A tryptophan lies on the β-sheet face of human PRELID2, near a histidine and among arginine, lysine and glutamate side chains. This mixture of rings and charges forms the site considered here for an antibody Fv.

The target sequence is: MGVSVDVHQVYKYPFEQVVASFLRKYPNPMDKNVISVKIMEEKRDESTGVIYRKRIAICQNVVPEILRKSLSTLVILCWKKVSILKVPNIQLEEESWLNPRERNMAIRSHCLTWTQYASMKEESVFRESMENPNWTEFIQRGRISITGVGFLNCVLETFASTFLRQGAQKGIRIMEMLLKEQCGAPLAE

The starting design is: VH: QVQLQESGAGLVKPSETLSLTCGVAGGSFSGYYWSWIRQPPGKGLEWIGEIYHSGSTSYNPSLKSRVTISVDTSKSQFSLKLSSVTAADTAVYYCARDEWYYDLSGYFDYWGQGTLVTVSS VL: DIQMTQSPSILSASVGDRVTITCRASQSIYSWLAWYQQKPGKAPTLVIYDASSLESGVPSRFSGTESGTEFTLTISSLQPDDFATYYCQQYDSYPLTFGQGTKLEIK

Modelled complex:
Amino acid sequence: MGVSVDVHQVYKYPFEQVVASFLRKYPNPMDKNVISVKIMEEKRDESTGVIYRKRIAICQNVVPEILRKSLSTLVILCWKKVSILKVPNIQLEEESWLNPRERNMAIRSHCLTWTQYASMKEESVFRESMENPNWTEFIQRGRISITGVGFLNCVLETFASTFLRQGAQKGIRIMEMLLKEQCGAPLAE
Amino acid sequence: QVQLQESGAGLVKPSETLSLTCGVAGGSFSGYYWSWIRQPPGKGLEWIGEIYHSGSTSYNPSLKSRVTISVDTSKSQFSLKLSSVTAADTAVYYCARDEWYYDLSGYFDYWGQGTLVTVSS
Amino acid sequence: DIQMTQSPSILSASVGDRVTITCRASQSIYSWLAWYQQKPGKAPTLVIYDASSLESGVPSRFSGTESGTEFTLTISSLQPDDFATYYCQQYDSYPLTFGQGTKLEIK
Repeated sequence: MGVSVDVHQVYKYPFEQVVASFLRKYPNPMDKNVISVKIMEEKRDESTGVIYRKRIAICQNVVPEILRKSLSTLVILCWKKVSILKVPNIQLEEESWLNPRERNMAIRSHCLTWTQYASMKEESVFRESMENPNWTEFIQRGRISITGVGFLNCVLETFASTFLRQGAQKGIRIMEMLLKEQCGAPLAE
Repeated sequence: QVQLQESGAGLVKPSETLSLTCGVAGGSFSGYYWSWIRQPPGKGLEWIGEIYHSGSTSYNPSLKSRVTISVDTSKSQFSLKLSSVTAADTAVYYCARDEWYYDLSGYFDYWGQGTLVTVSS
Repeated sequence: DIQMTQSPSILSASVGDRVTITCRASQSIYSWLAWYQQKPGKAPTLVIYDASSLESGVPSRFSGTESGTEFTLTISSLQPDDFATYYCQQYDSYPLTFGQGTKLEIK
């Protein structure tokens, strides 16, 4: 069993501007948990115009600090029993398919850290809004499934879903900051 | 091609401060951790500590009370000071670059040639 | 501190031999282990990182494996250039620690 977090946001900026800001999103001073991002691969399909990109992100692991501060007996047991939670940083792989002709972009990411205990995946889409062609719709679904820690699986999944939701909210704020900085005020209806 | 080079006095008197500098050439200084590692003659390797280009440090607890590592990003250099030295601090001192999956402390992919520092009266 | 224990301390072998060097961690370090080769009077050089990944420029006769807290460096067909001291090093947690070394010498 796993938990999922769904996000839906409309950026009041055209698709091309939103994509440009997304590709420059990290590193960003507002998200100190993302330490570095490196482009590993980039390919252009000349027949379709689709641009594929693979990136690796290193993120600070804030799980141990949050667990320590909770003071719950279950959380303390988890902290003491699961050494994998103590790694200093986590690694995420992100793949993107930008289709300029169709004005959409698909993104898939997953965690490369903790793979023997957890599956952490995220799918996102940017596309032109049906409400206003000068706006961009963002849809994201994150899923976390934890196995191999026994009865603590549900506690860790609940904690991880909170972390995933907070990360999505932070990403949205970073995007809005970048769009305002680069493109000015949001476009009204 | 990254190149690291240690420099400093090779002879230090007991109770004084050992001081070394590592110059980095041929690559980016920013975005990496930089470490000092020592090896007493005929013995194994001991990690002393590391510094990030921001000035953030981590030290081996066995040496923490006596060690200071500093960085000068404008010169692509970092330095080691080890106070109150004794004969036990006689070693070859290496500087090295930490490569641990972007910005993490980890393994050492580039090493300086090493410099012998002898503590003797 | 995570203690890294290498065995054997000294290994005598002939050119062409298959040799293995073992390193045991005092606790789980996942795959966060590197192997270094050091020749007399020289700095160590990286051979293996992430327990099994071969560093660029290192001959394919070198390989690394892991099982639990035990890590093994294997040289499939020993060459004259391979006689050196080998160190393992963990980078799971601070302080970073090395094994005591294994000297590989000609029989």

All structures and binding outcomes are computational predictions of the interface, not measurements. Antibody residues are marked HC (heavy chain) or LC (light chain) and numbered sequentially along each chain. Each variant is compared with the baseline, the best design so far. The first baseline is the starting design, which has no reliable placement on the target.

LC Y30S, in CDR-L1, ranks as poorly as the start and is set aside. Trimming the aromatic ring to a small hydroxyl side chain leaves the pose uncertain, so no contacts can be assigned.

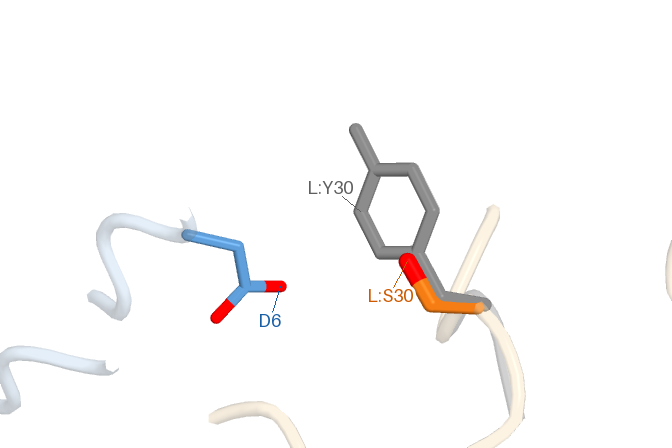
LC Y30S near target Asp6, with the old binder overlaid on the new pose, the old side chain gray, the new one orange and target residues blue. The close-ups each come from a single predicted structure, whose polar contacts are dashed; the text counts only contacts that most of the models share.

HC S58D in CDR-H2, with HC L104F and G106D in CDR-H3, ranks equally low, although it is carried forward as the baseline. The added carboxylates and aromatic ring produce no dependable interface.

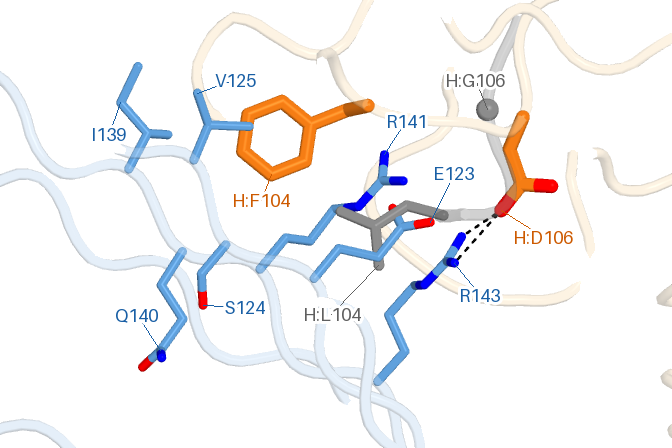
HC L104F and G106D near target Glu123, Ile139, Arg141 and Arg143, with the old binder overlaid on the new pose.

Combining HC Y33E in CDR-H1, HC S105N and D106Y in CDR-H3, and LC Y94S in CDR-L3 leaves the prediction just as poor. Redistributing rings and charges among these loops does not settle the pose, and the baseline stands.

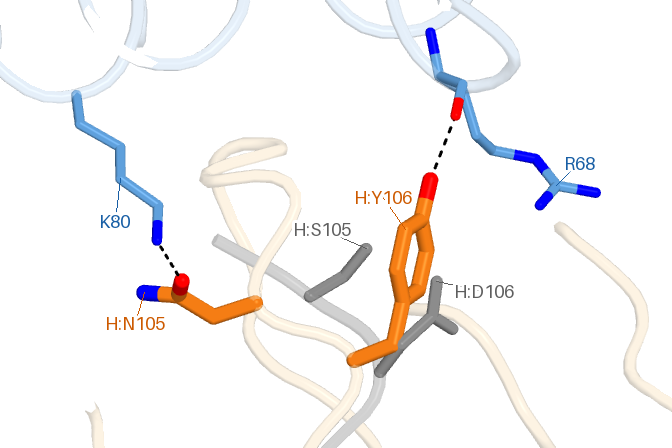
HC S105N and D106Y near target Arg68 and Lys80, with the old binder overlaid on the new pose.

HC Y102L and D103L in CDR-H3, with LC Y30N in CDR-L1 and LC Y91I and D92H in CDR-L3, rank no differently and are dropped. Even with a more aliphatic CDR-H3, the antibody finds no convincing position.

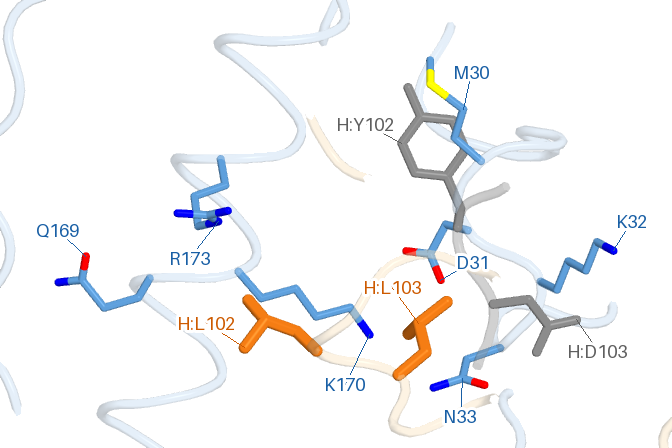
HC Y102L and D103L near target Met30, Lys32 and Arg173, with the old binder overlaid on the new pose.

HC S56Y, D58S, F104L and D106G, together with LC Y30S, are predicted to improve binding greatly, and this variant becomes the baseline. A well-defined pose now appears. In CDR-H2, HC Tyr56 lies against target His110, Thr115 and Ser119 and hydrogen-bonds to the backbone of Cys111 and Met120, while HC Ser58 bonds to target Ser119. HC Leu104 rests on target Glu123, Ser124, Ile139 and Arg141. HC Gly106 only grazes target Arg141 and Arg143, as LC Ser30 does target Asp6.

Three of these mutations restore starting residues, so the variant differs from the earlier LC Y30S design only by HC S56Y. The tyrosine therefore accounts for the gain in that background, probably because its ring covers surface that serine cannot while holding a hydroxyl within reach of the target's main chain.

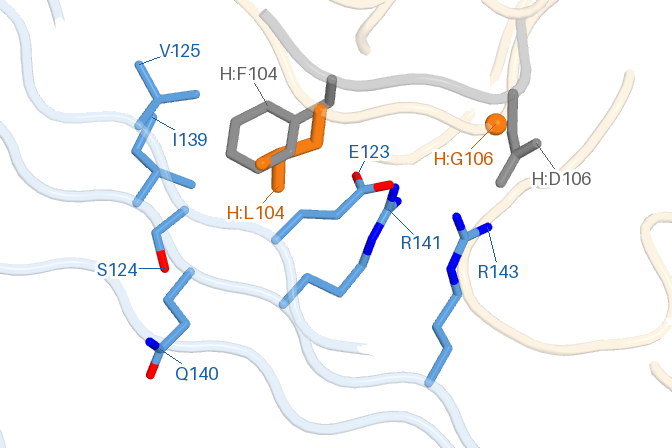
HC F104L and D106G beside target Glu123, Ser124, Ile139, Arg141 and Arg143.

HC Y56D ranks far lower than this baseline. The packing around target His110 and the backbone hydrogen bonds give way to an uncertain pose. Aspartate can accept hydrogen bonds, but it is short and charged, and presumably replaces neither the ring's surface nor its reach.

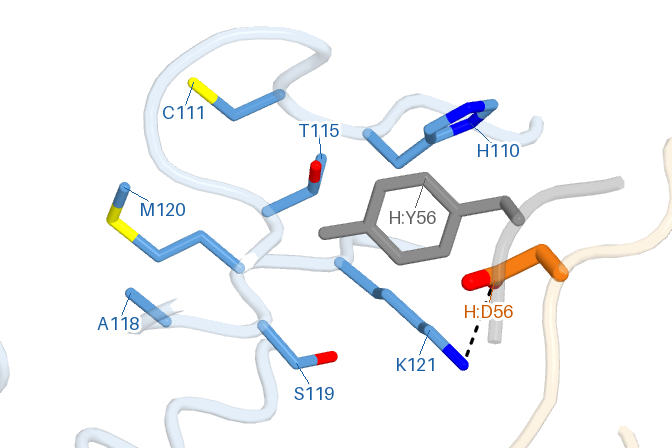
HC Y56D beside target His110, Cys111, Ser119 and Met120.

HC Y56S with LC S93D and L96Y comes out far behind in the prediction. In the baseline's CDR-L3, LC Ser93 sits against target Val3 and LC Leu96 brushes target Arg143; the variant cannot be placed reliably. Loss of the tyrosine is a likely cause, though the LC mutations may contribute.

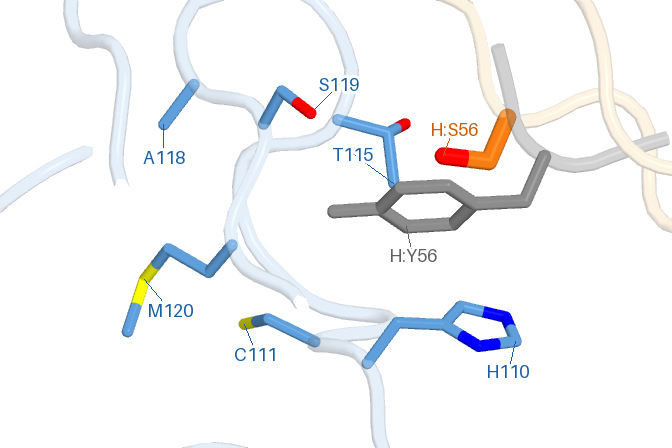
HC Y56S beside target His110, Thr115, Ser119 and Met120.

The CDR-H2 pair HC H53Y and Y56S is predicted to impair binding severely. HC His53 had only marginal contact with target Glu95, whereas HC Tyr56 was closely engaged, and the pose is again unresolved. A tyrosine elsewhere in the loop apparently cannot stand in for the one removed.

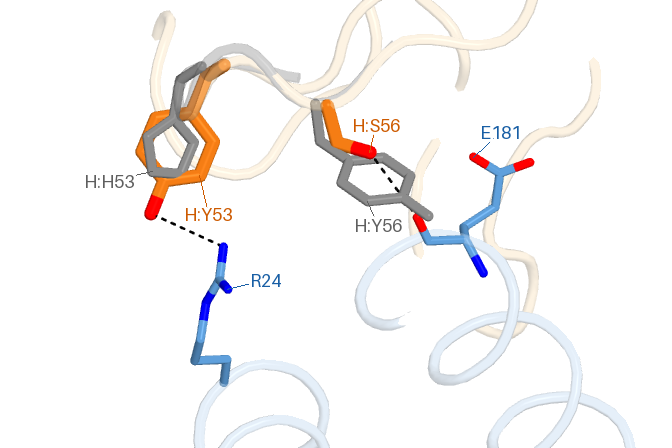
HC H53Y and Y56S near target Arg24 and Glu181, with the old binder overlaid on the new pose.

LC D50K, in CDR-L2, ranks higher and becomes the baseline. The aspartate had no consistent target contact, and the lysine lies near target Arg127, a pairing of like charges that does not explain the gain. Elsewhere, HC Tyr52 gains a hydrogen bond to target Arg108, and target Lys121 acquires packing from HC Tyr56 and a bond from HC Ser58 while losing its bond to HC Ser105. The backbone bond from HC Thr57 to target Ser119 and the contact of HC Leu104 with target Ser124 also disappear. The benefit may be indirect, through a small shift in how CDR-H2 is seated.

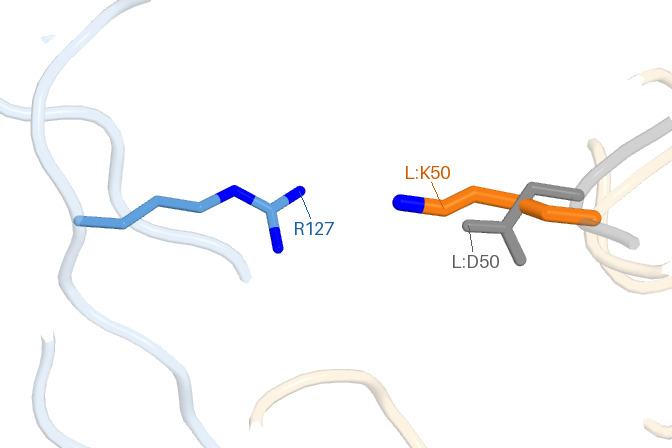
LC D50K beside target Arg127.

With HC E99L and W100T in CDR-H3, the design falls behind in the prediction. HC position 99 engages the target in neither form. HC Trp100, however, spanned target Trp97, Ala106, Arg108 and Glu123, whereas threonine packs and hydrogen-bonds only with Arg108. New hydrogen bonds form elsewhere, but HC Tyr56 loses its hold on target Cys111 and Thr115. The added polar contacts seem not to compensate for the broad indole surface, although the mutations are not tested separately.

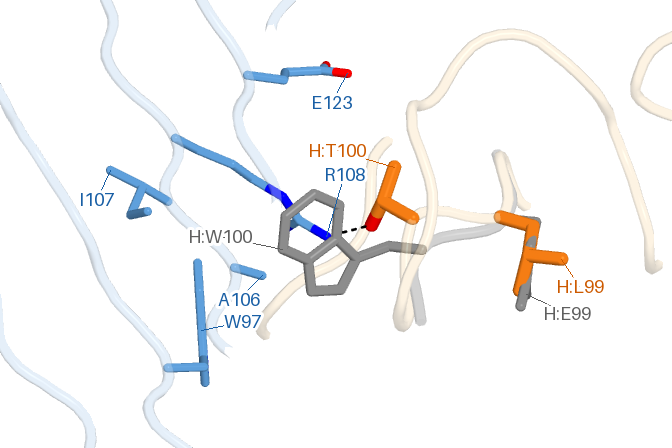
HC W100T and E99L beside target Trp97, Ala106, Arg108 and Glu123.

HC Y56S, E99L and Y110I together rank far lower. A pose survives, but HC Ser56 merely skims target His110 and Lys121, without the tyrosine's bonds to the backbone. Framework residues HC Pro61 and Lys64 also release target Thr147. HC Leu99 gains a backbone hydrogen bond to target Arg108, and HC position 110, at the base of CDR-H3, has no lasting contact before or after. The weakened CDR-H2 patch is the most plausible cause.

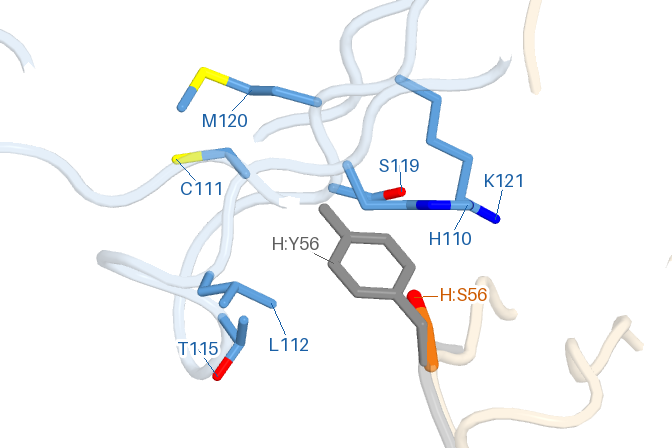
HC Y56S beside target His110, Leu112, Ser119 and Lys121.

Pairing HC Y56S with LC S31Y is predicted to impair binding. HC Ser56 keeps none of the tyrosine's contacts, and HC Tyr52 loses its bond to target Arg108. In CDR-L1, LC Tyr31 just reaches target Ile139, where serine had no steady partner, and CDR-H3 picks up contacts with target Asn99, Ser124 and Gln140. These additions may soften the loss, but the baseline remains ahead.

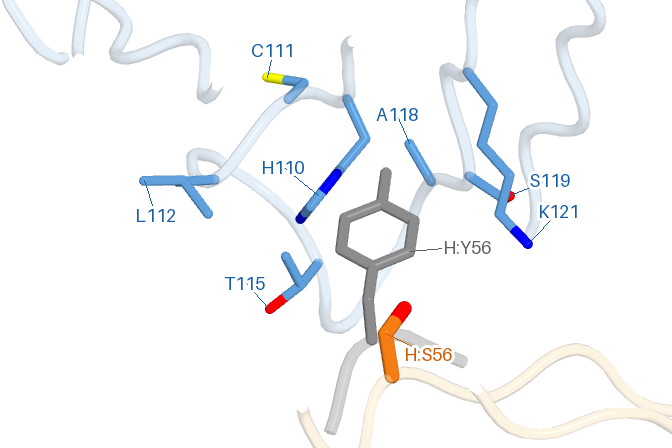
HC Y56S beside target His110, Cys111, Thr115 and Lys121.

HC Y56S and S58N with LC K50D come out far behind in the prediction. The variant removes the tyrosine, replaces the serine that bonded to target Ser119 and Lys121, and reverses the favorable CDR-L2 mutation. No trustworthy pose remains, and the individual effects cannot be separated.

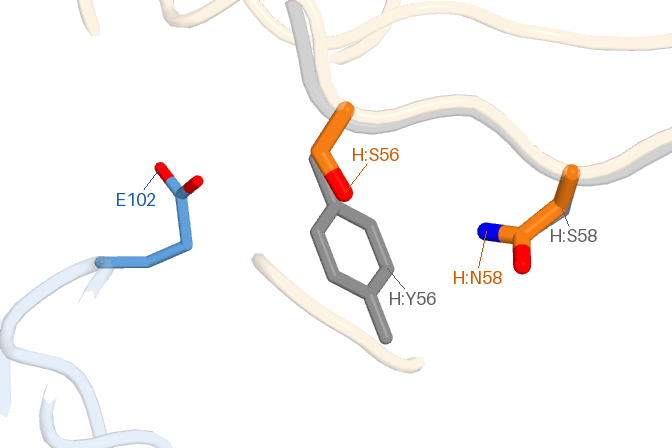
HC Y56S and S58N near target Glu102, with the old binder overlaid on the new pose.

HC Y102L ranks about level with the baseline and is not adopted. Leucine preserves the packing on target Asn104 and the backbone bond to target Arg127, but gives up target Trp97 and Ala106. The salt bridge between HC Asp103 and target Arg127 is also lost. Neighboring HC Tyr101 takes up contacts with target Asn104 and Ala106, which suggests that this part of the loop can compensate for a missing ring.

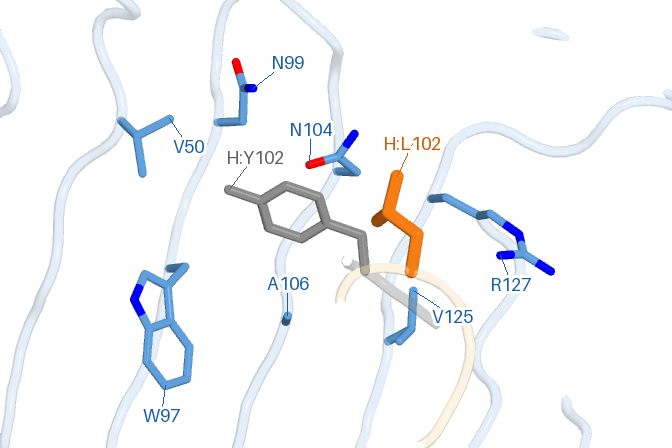
HC Y102L beside target Trp97, Asn104, Ala106 and Arg127.

HC L104F with Y110I ranks slightly higher and is carried forward. Phenylalanine keeps the leucine's contacts with target Glu123, Ile139 and Arg141 and extends to Ser124 and Val125, while HC position 110 still has no stable target partner. The backbones of HC Ser105 and LC Asp92 gain bonds to target Arg143 and Arg141, respectively, although some contacts lapse, including the bond from HC Tyr102 to target Arg127. Fuller coverage of the sheet may explain the small gain, but an indirect effect of HC Ile110 is possible. HC Phe104 did not rescue the early variant that lacked HC Tyr56, so it seems at most to refine an existing interface.

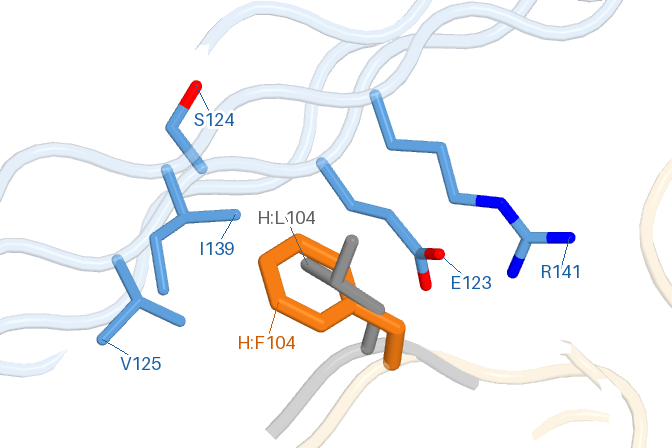
HC L104F beside target Glu123, Ser124, Val125, Ile139 and Arg141.

HC T57S with F104Y is predicted to impair binding sharply. In CDR-H2, HC Thr57 had only slight contact with target Ser119, while HC Phe104 covered the patch around target Val125 and Ile139. The added hydroxyl may be poorly accommodated there, or the threonine may help shape its loop. The variant has no dependable pose from which to decide.

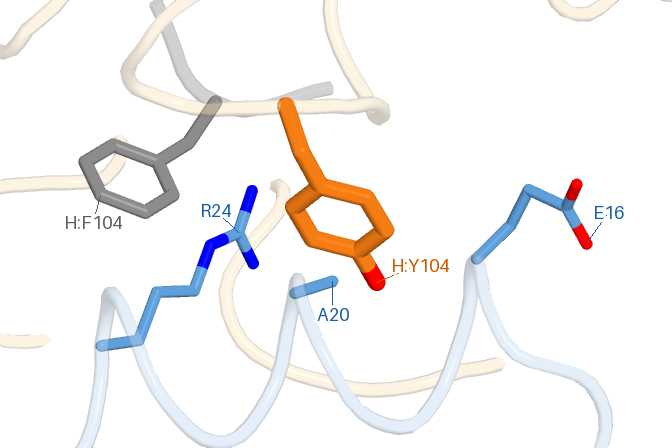
HC F104Y near target Glu16, Ala20 and Arg24, with the old binder overlaid on the new pose.

The best design overall carries HC S56Y, L104F and Y110I with LC Y30S and D50K. It ranks far higher than the start, and its interface is predicted with confidence.

Its sequence is: VH: QVQLQESGAGLVKPSETLSLTCGVAGGSFSGYYWSWIRQPPGKGLEWIGEIYHSGYTSYNPSLKSRVTISVDTSKSQFSLKLSSVTAADTAVYYCARDEWYYDFSGYFDIWGQGTLVTVSS VL: DIQMTQSPSILSASVGDRVTITCRASQSISSWLAWYQQKPGKAPTLVIYKASSLESGVPSRFSGTESGTEFTLTISSLQPDDFATYYCQQYDSYPLTFGQGTKLEIK

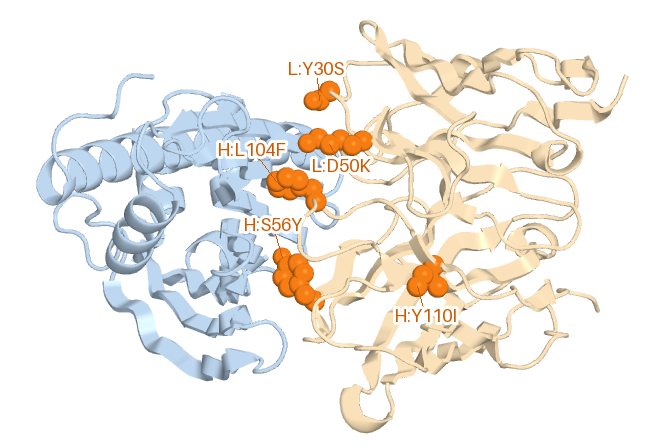
The final complex, with the target pale blue, the antibody pale orange and side chains that differ from the start shown as orange spheres.

The predictions favor a binder that lays aromatic side chains across this sheet. The best-supported requirement is tyrosine at HC 56, packed against target His110 and bonded to the backbone of Cys111 and Met120. Combined mutations also point to tryptophan at HC 100, over target Trp97, Ala106 and Arg108, and to a nonpolar residue at HC 104, with phenylalanine perhaps slightly preferable to leucine. HC 102 tolerates either tyrosine or leucine, and LC 50 favors lysine over aspartate for reasons its contacts leave open.

Polar contacts surround these rings in the final model, though their separate contributions are untested. HC Glu50 forms a salt bridge with target Lys121, HC Tyr52 bonds to target Glu95 and Arg108, and HC Ser58 bonds to target Ser119. Backbone groups of HC Ser105 and LC Tyr91 engage target Arg141 and Arg143. The predictions argue against shortening HC Tyr56, even with a new tyrosine elsewhere, against trading broad packing for scattered hydrogen bonds, and against the seemingly conservative pairing of HC T57S with F104Y.